Client: The target is a helix-turn-helix transcriptional regulator from Alphaproteobacteria: MIQVLGRISGRWSLYVIMALMRGPMRFSELRRQVHGVSQKMLTQTLRELEEDGIVHRTVTPIIPPRVDYELTDMGRELQAPLTAISEWTERNGDRVARARERYAAAKGI

The starting binder is a nanobody: QVQLVESGGGLVQAGGSLRLSCAASGFTISIRNIYWYRQAPGKEREWVAAIRWRGGSTEYADSVKGRFTISRDNAKNTVYLQMNSLKPEDTAVYYCYVPPGSEYWGQGTQVTVSA

Folding the sequences together gives this model.
């Protein structure tokens, strides 16, 4: 359980999953959707998500080969928990900001 | 429940035409990439054509390029394969395919092209 959570909560994993909620994408499309990700990190992230059964990779044997990535059925099940987290952050943004201010004041920062 | 049902196969003389249909149920094809494959007796299943959800781009295997046209009708949740100038080597069972997850291949539809 904890190992799966660590994998899907990685720096780029959630952003890739969220991008693929909209439909299948090529690597270049994902790179545009996931701001700031390097080619190396996106490759590693997709490999890990594929290994965990969250992402599926389809190769079309044209020249050059075309590769498309998409969520599996198991991967799409993450939509509900991700939406809940997003809604929490919207409700609590100001509360978090105020807490950070109080902490910084207490530490003399 | 995900289902893909192919239809439109049959026996046709070389040079003839057929239109295959792939009706999808249990999911919406509008945001999916759809593929046609075929399998001749004693051979491995091979890719024939693809249609992409974004922009509707299409690709074809070299052996069918210029003769086959893949299309989709999102309102009918159906994908088509128009096959023209058919050759005996096009004889196969034709399958539609939609990745991923608990993907299903349909039962297939037989296409037989006689000389």
């Amino acid at each position: 359980m904890i190992q799966v959570l660590g994998r899907i909560s990685g720096r780029w994993s959630l952003y890739v999953i969220m991008a693929l909620m909209r439909g299948p994408m090529r690597f270049s499309e994902l790179r545009r959707q996931v701001h700031g990700v390097s080619q190396k990190m996106l490759t590693q992230t997709l490999r890990e998500l594929e290994e965990d059964g969250i992402v599926h990779r389809t190769v079309t044997p044209i020249i050059p080969p075309r590769v498309d990535y998409e969520l599996t059925d198991m991967g799409r099940e993450l939509q509900a928990p991700l939406t809940a987290i997003s809604e929490w952050t919207e409700r609590n943004g100001d509360r978090v900001a105020r807490a950070r201010e109080r902490y910084a004041a207490a530490k003399g920062i | 429940q995900v289902q893909l049902v192919e239809s439109g196969g049959g026996l046709v003389q070389a040079g003839g035409s057929l239109r295959l249909s792939c009706a999808a149920s249990g999911f919406t094809i509008s945001i999916r990439n759809i593929y046609w494959y075929r399998q001749a007796p004693g051979k491995e299943r091979e890719w024939v054509a693809a249609i992409r959800w974004r922009g509707g781009s299409t690709e074809y295997a070299d052996s069918v390029k210029g003769r086959f046209t893949i299309s989709r009708d999102n309102a009918k949740n159906t994908v088509y394969l128009q096959m023209n100038s058919l050759k005996p080597e096009d004889t196969a069972v034709y399958y539609c395919y939609v990745p991923p997850g608990s993907e299903y291949w349909g039962q297939g539809t037989q296409v037989t092209v006689s000389a």

Where does it sit?

Consultant: Numbering each chain sequentially, it covers target strand residues including Thr58, Thr60, Arg66 and Asp68, reaching the Pro24 loop and helical Asp73. All structures and outcomes here are computed, with nothing measured experimentally.

Client: Round one puts threonine in place of the binder's Tyr35 and tyrosine in place of Ser57. What happens?

Consultant: The pair is predicted to destabilize the complex greatly. Tyr35 in CDR1 rests on target Thr58, and Ser57 in CDR2 grazes target Arg66. The variant has no reliable placement, and neither edit can be singled out.

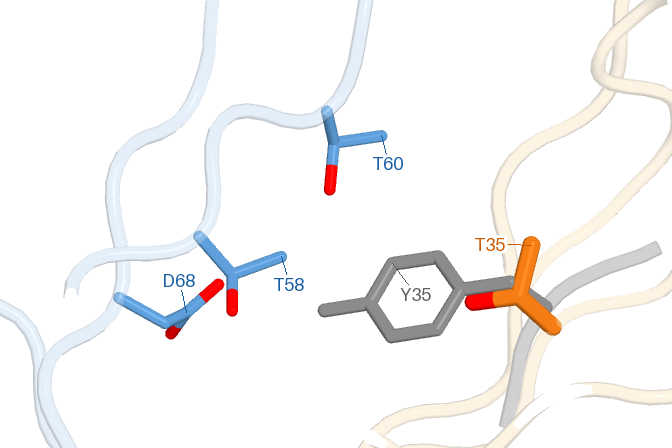
Threonine in place of Tyr35 near target Thr58, with the old side chain gray, the new orange and target residues blue. Throughout, dashed lines are the polar contacts of just the one model drawn; some don't hold up in repeat predictions, and the text doesn't count them.

Client: Valine in place of Ile31, with proline in place of Ser57?

Consultant: This is expected to help, and becomes the incumbent, the design later edits build on. CDR1 position 31 still brushes target residues 22 to 24, while Pro57 loses the faint touch on target Arg66. These contacts don't explain the gain.

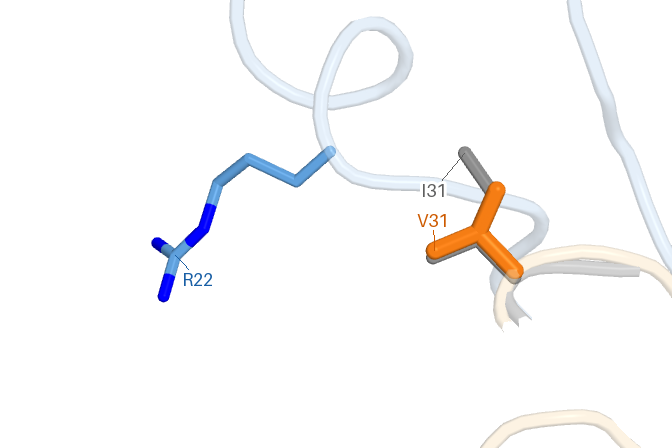
Valine in place of Ile31, near target Arg22.

Client: Asparagine in place of Arg52?

Consultant: The modelled interaction gets much weaker. In CDR2, Arg52 hydrogen-bonds to target Thr60, forms a salt bridge with Asp68 and lies against Arg66 despite their like charges. Asparagine yields no dependable pose, perhaps because it cannot span that patch.

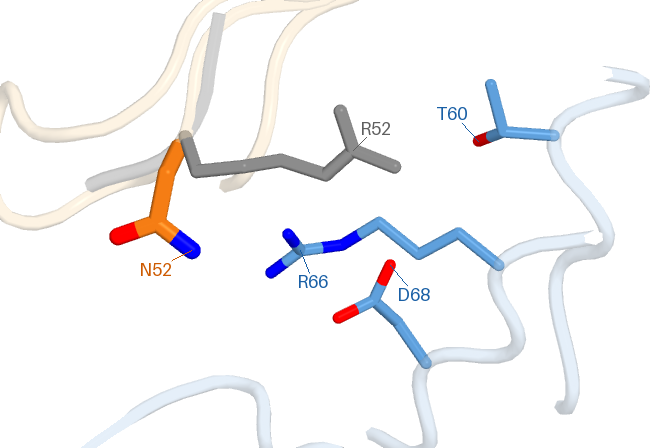
Asparagine in place of Arg52, near target Thr60, Arg66 and Asp68.

Client: Aspartate in place of Arg32, and histidine in place of Gly101?

Consultant: That badly underperforms in silico. Arg32 in CDR1 sits near target Arg76, and Gly101 in CDR3 skims target Asp73. Although one edit removes a like-charge pairing, the variant cannot be placed confidently.

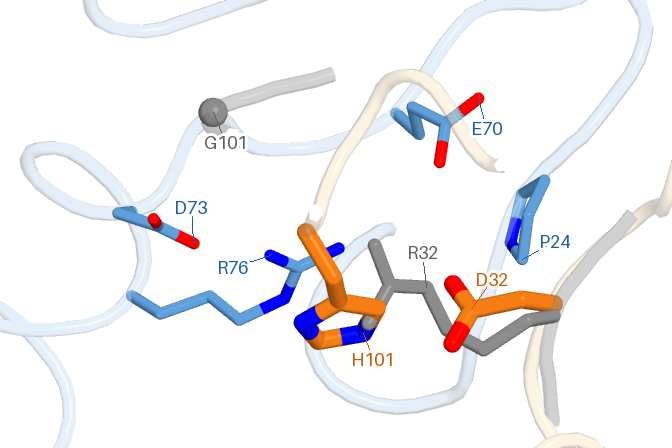
Aspartate in place of Arg32 and histidine in place of Gly101, overlaid on the earlier pose near target Asp73 and Arg76.

Client: Glutamine in place of Glu59, plus threonine in place of Glu103?

Consultant: This is computed to be very unfavorable. Glu59 in CDR2 touches target Ile62 and pairs with Arg66, whereas Glu103 in CDR3 has no lasting contact. Neutralizing that salt bridge may matter, but no trustworthy pose emerges to confirm it.

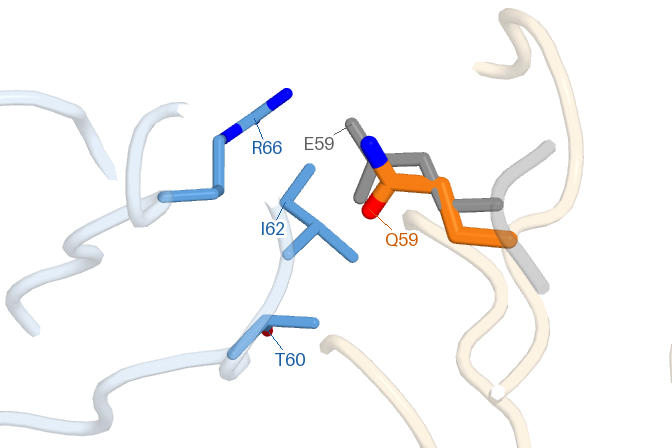
Glutamine in place of Glu59, near target Ile62 and Arg66.

Client: Phenylalanine in place of Arg52, and serine in place of Tyr104?

Consultant: Together they are predicted to stabilize the complex, and both join the incumbent. Phe52 trades arginine's polar bonds for packing across target Thr60, Arg66 and Asp68. Binder Asn33 gains a hydrogen bond to target Asp68, while binder Glu59 loses its salt bridge. The ring plausibly covers the patch without repelling Arg66, though CDR3 position 104, with no steady contact before or after, could also contribute.

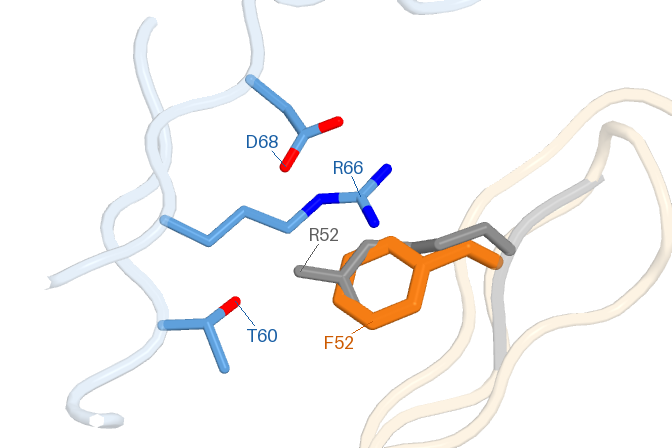
Phenylalanine in place of Arg52, near target Thr60, Arg66 and Asp68.

Client: Phenylalanine in place of Tyr35, with glutamine in place of Pro99?

Consultant: They are expected to hurt severely. Tyr35 and CDR3's Pro99 both lean on target Thr58. Removing a hydroxyl and a backbone constraint together leaves no convincing pose, and either could be responsible.

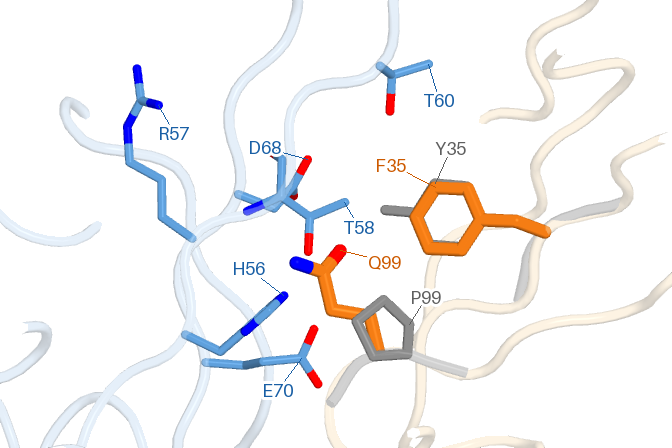
Phenylalanine in place of Tyr35 and glutamine in place of Pro99, overlaid on the earlier pose near target Thr58.

Client: Aspartate in place of Phe52?

Consultant: The modelled interaction gets weaker. Aspartate forms a salt bridge with target Arg66 but sits near the negative Asp68, which loses its hydrogen bond to binder Asn33. Repulsion and lost packing probably outweigh the new pairing.

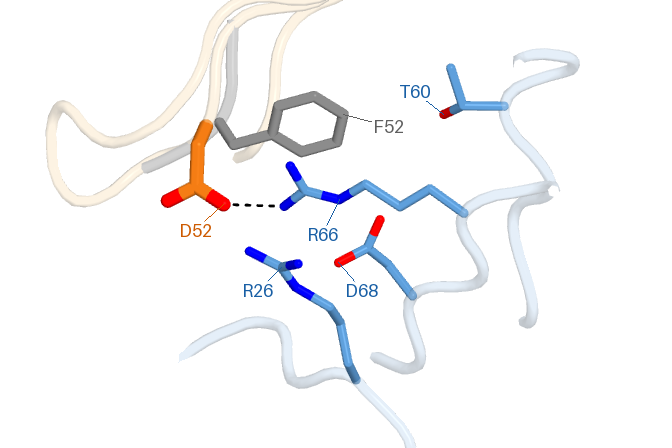
Aspartate in place of Phe52, near target Arg66 and Asp68.

Client: Leucine in place of Phe52, and serine in place of Pro99?

Consultant: The pair is computed to be strongly unfavorable. It replaces the ring covering target Thr60, Arg66 and Asp68 and the proline against target Thr58. Placement becomes too uncertain to describe new contacts.

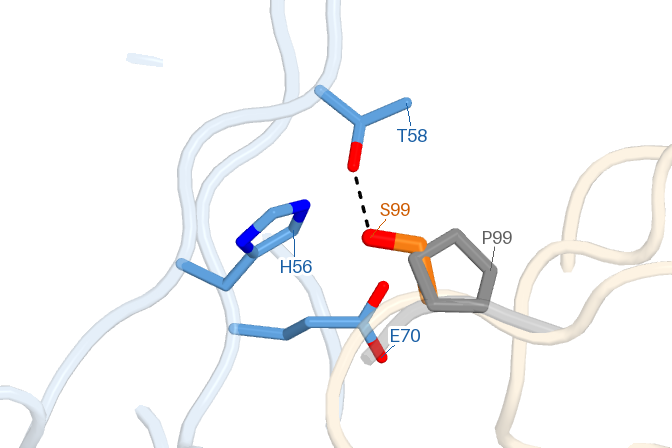
Serine in place of Pro99, near target Thr58.

Client: Isoleucine in place of Pro100?

Consultant: It is predicted to be about neutral, so the incumbent stays. This CDR3 position leaves target His56, Glu70 and Thr72 for packing and a backbone hydrogen bond with Asp73. Binder Arg32 gains bonds to target Leu71 and Asp73, and binder Tyr97 to target His56, but Pro99 leaves target Thr58. Gains and losses seem to cancel.

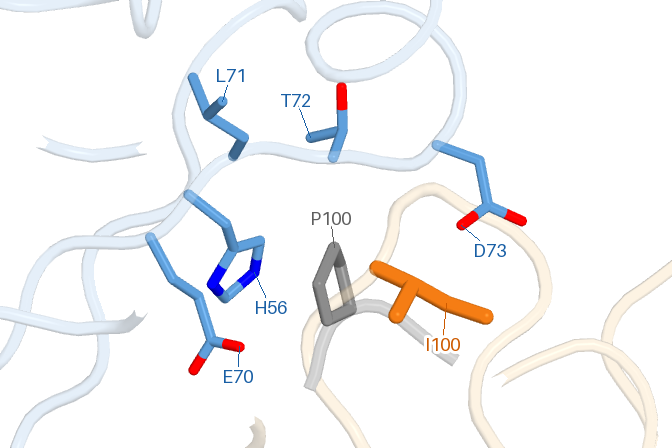
Isoleucine in place of Pro100, near target His56 and Asp73.

Client: Aspartate in place of Asn33, with tryptophan in place of Pro100?

Consultant: This is predicted to destabilize the complex sharply. Asn33 in CDR1 touches target Pro24 and hydrogen-bonds to Asp68, while Pro100 meets target His56, Glu70 and Thr72. No credible pose remains; repulsion from Asp68 or tryptophan's bulk might be why.

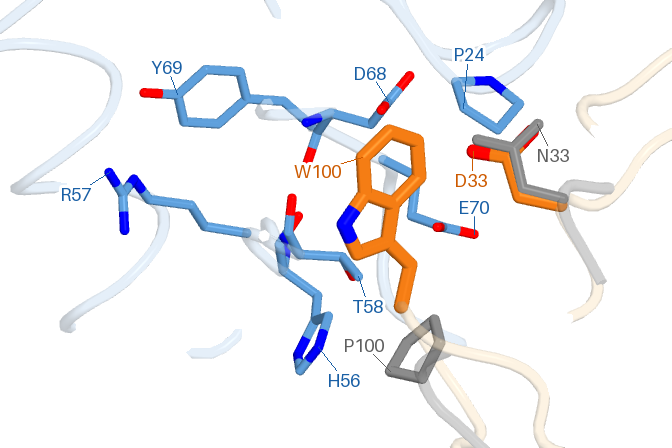
Aspartate in place of Asn33 and tryptophan in place of Pro100, overlaid on the earlier pose near target His56 and Asp68.

Client: Isoleucine back in place of Val31, and phenylalanine in place of Pro99?

Consultant: That underperforms in silico by a wide margin. Position 31 stays peripheral, while position 99 shifts from target Thr58 to His56 and Thr72. Pro100 loses target His56 and Phe52 loses target Asp68, suggesting that the new ring disturbs the fit.

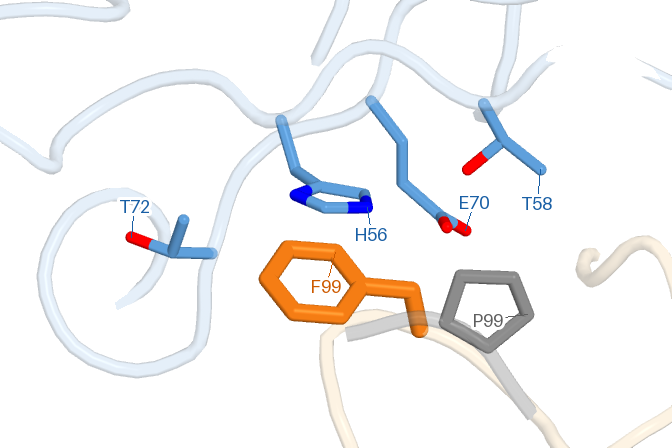
Phenylalanine in place of Pro99, near target His56 and Thr72.

Client: Arginine in place of Pro100?

Consultant: The modelled interaction gets stronger, making this the incumbent. Like isoleucine, arginine exchanges proline's contacts for packing and a backbone hydrogen bond with target Asp73. It also forms a salt bridge there, which may be its advantage. Binder Pro99 moves off target Thr58 and now lies against His56 and Glu70.

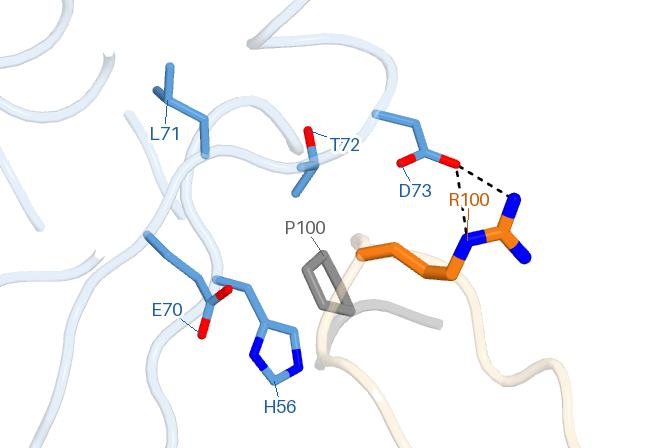
Arginine in place of Pro100, near target Asp73.

Client: Arginine in place of Pro99?

Consultant: It is expected to hurt greatly, though it still meets target His56 and Glu70. Tyr35 loses target Thr58, Arg32 loses packing on target Arg76, and Arg100 loses its backbone bond. New contacts from binder Arg54 and Ser102 don't compensate. Proline's rigidity may hold the loop in position.

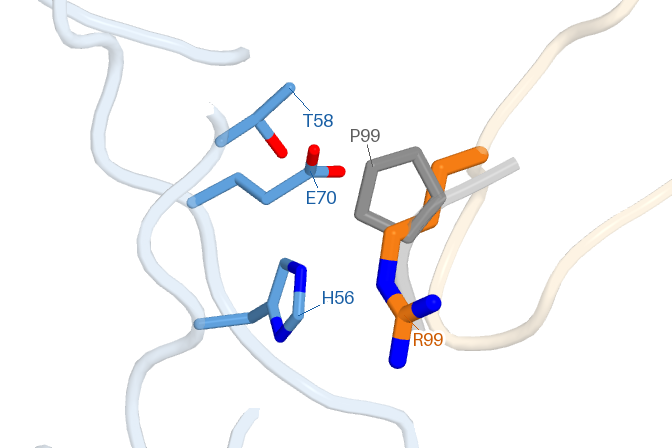
Arginine in place of Pro99, near target His56 and Glu70.

Client: Tyrosine in place of Phe52, plus leucine in place of Pro99?

Consultant: The combination is computed to be highly unfavorable. Tyr52 hydrogen-bonds to target Thr60 but retains packing only against Arg66. Leu99 keeps proline's partners, yet Arg100 stops packing against target Asp73. Either edit could carry the cost.

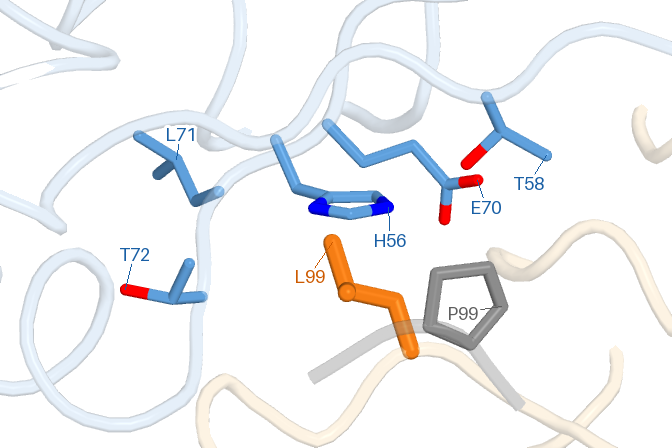
Leucine in place of Pro99, near target His56 and Glu70.

Client: Leucine in place of Asn33, with tyrosine in place of Phe52?

Consultant: The modelled interaction gets far weaker, with no reliable pose. Leucine's side chain cannot reproduce the hydrogen bond to target Asp68, and tyrosine adds a hydroxyl to the ring beside it. Their effects can't be separated.

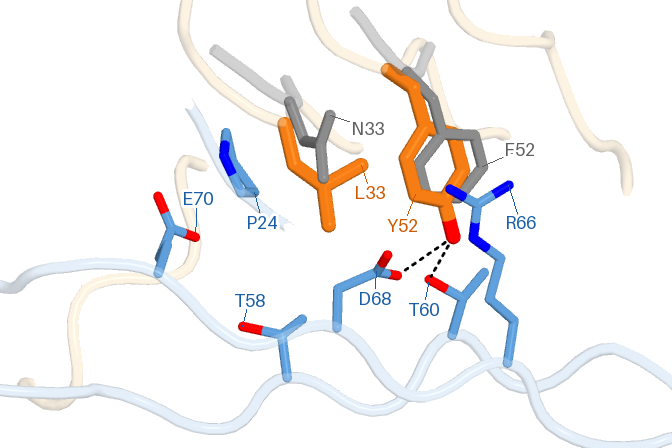
Leucine in place of Asn33 and tyrosine in place of Phe52, near target Pro24, Thr60 and Asp68.

Client: Isoleucine in place of Phe52, and valine in place of Arg100?

Consultant: This heavily underperforms in silico. Of the ring's three partners, Ile52 reaches only target Arg66. Val100 keeps the packing and backbone bond with target Asp73 but loses the salt bridge. Binder Arg32 picks one up there while losing its packing against target Arg76, apparently a poor exchange overall.

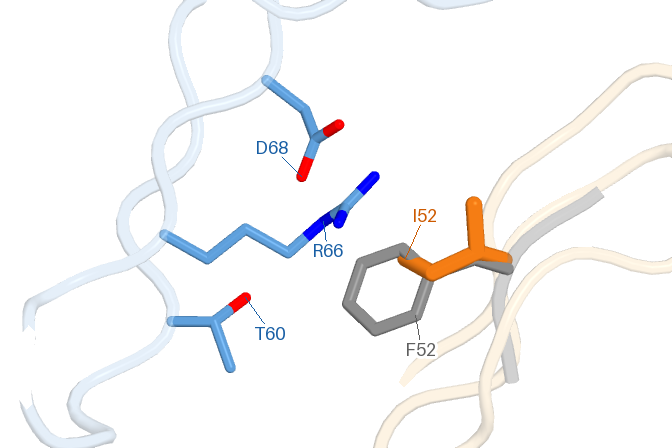
Isoleucine in place of Phe52, near target Thr60, Arg66 and Asp68.

Client: Which design comes out best?

Consultant: The incumbent from round thirteen: QVQLVESGGGLVQAGGSLRLSCAASGFTISVRNIYWYRQAPGKEREWVAAIFWRGGPTEYADSVKGRFTISRDNAKNTVYLQMNSLKPEDTAVYYCYVPRGSESWGQGTQVTVSA

It carries Val31, Phe52, Pro57, Arg100 and Ser104. It far outperforms the start in silico, with moderate confidence in the predicted interface.

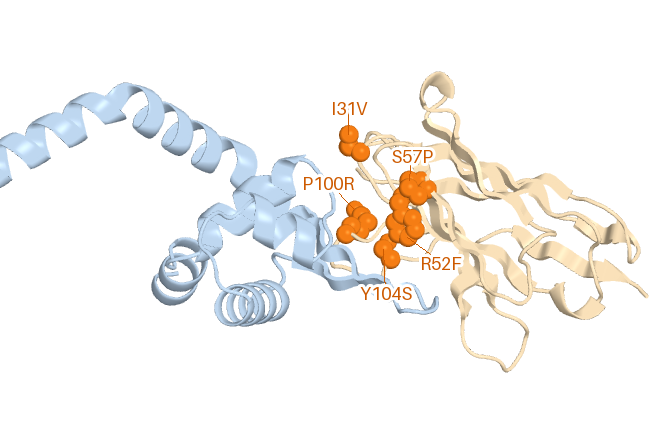
The final complex, with the target pale blue, the binder pale orange and changed side chains as orange spheres.

Client: So what does this target want from a binder?

Consultant: The predictions favor phenylalanine at 52 across target Thr60, Arg66 and Asp68, asparagine at 33 bonding to Asp68, and arginine at 100 pairing with target Asp73. Among the retained edits, only arginine's benefit is isolated. Binder Tyr35, Trp47 and Trp53 supply aromatic packing around target Thr58, Ile62 and Pro24, respectively.

The predictions also favor keeping proline at 99, since every replacement fares far worse, although only one comes alone. They argue against short polar side chains at 52 and, more tentatively, against aliphatic residues or tyrosine there, which appear only alongside other edits.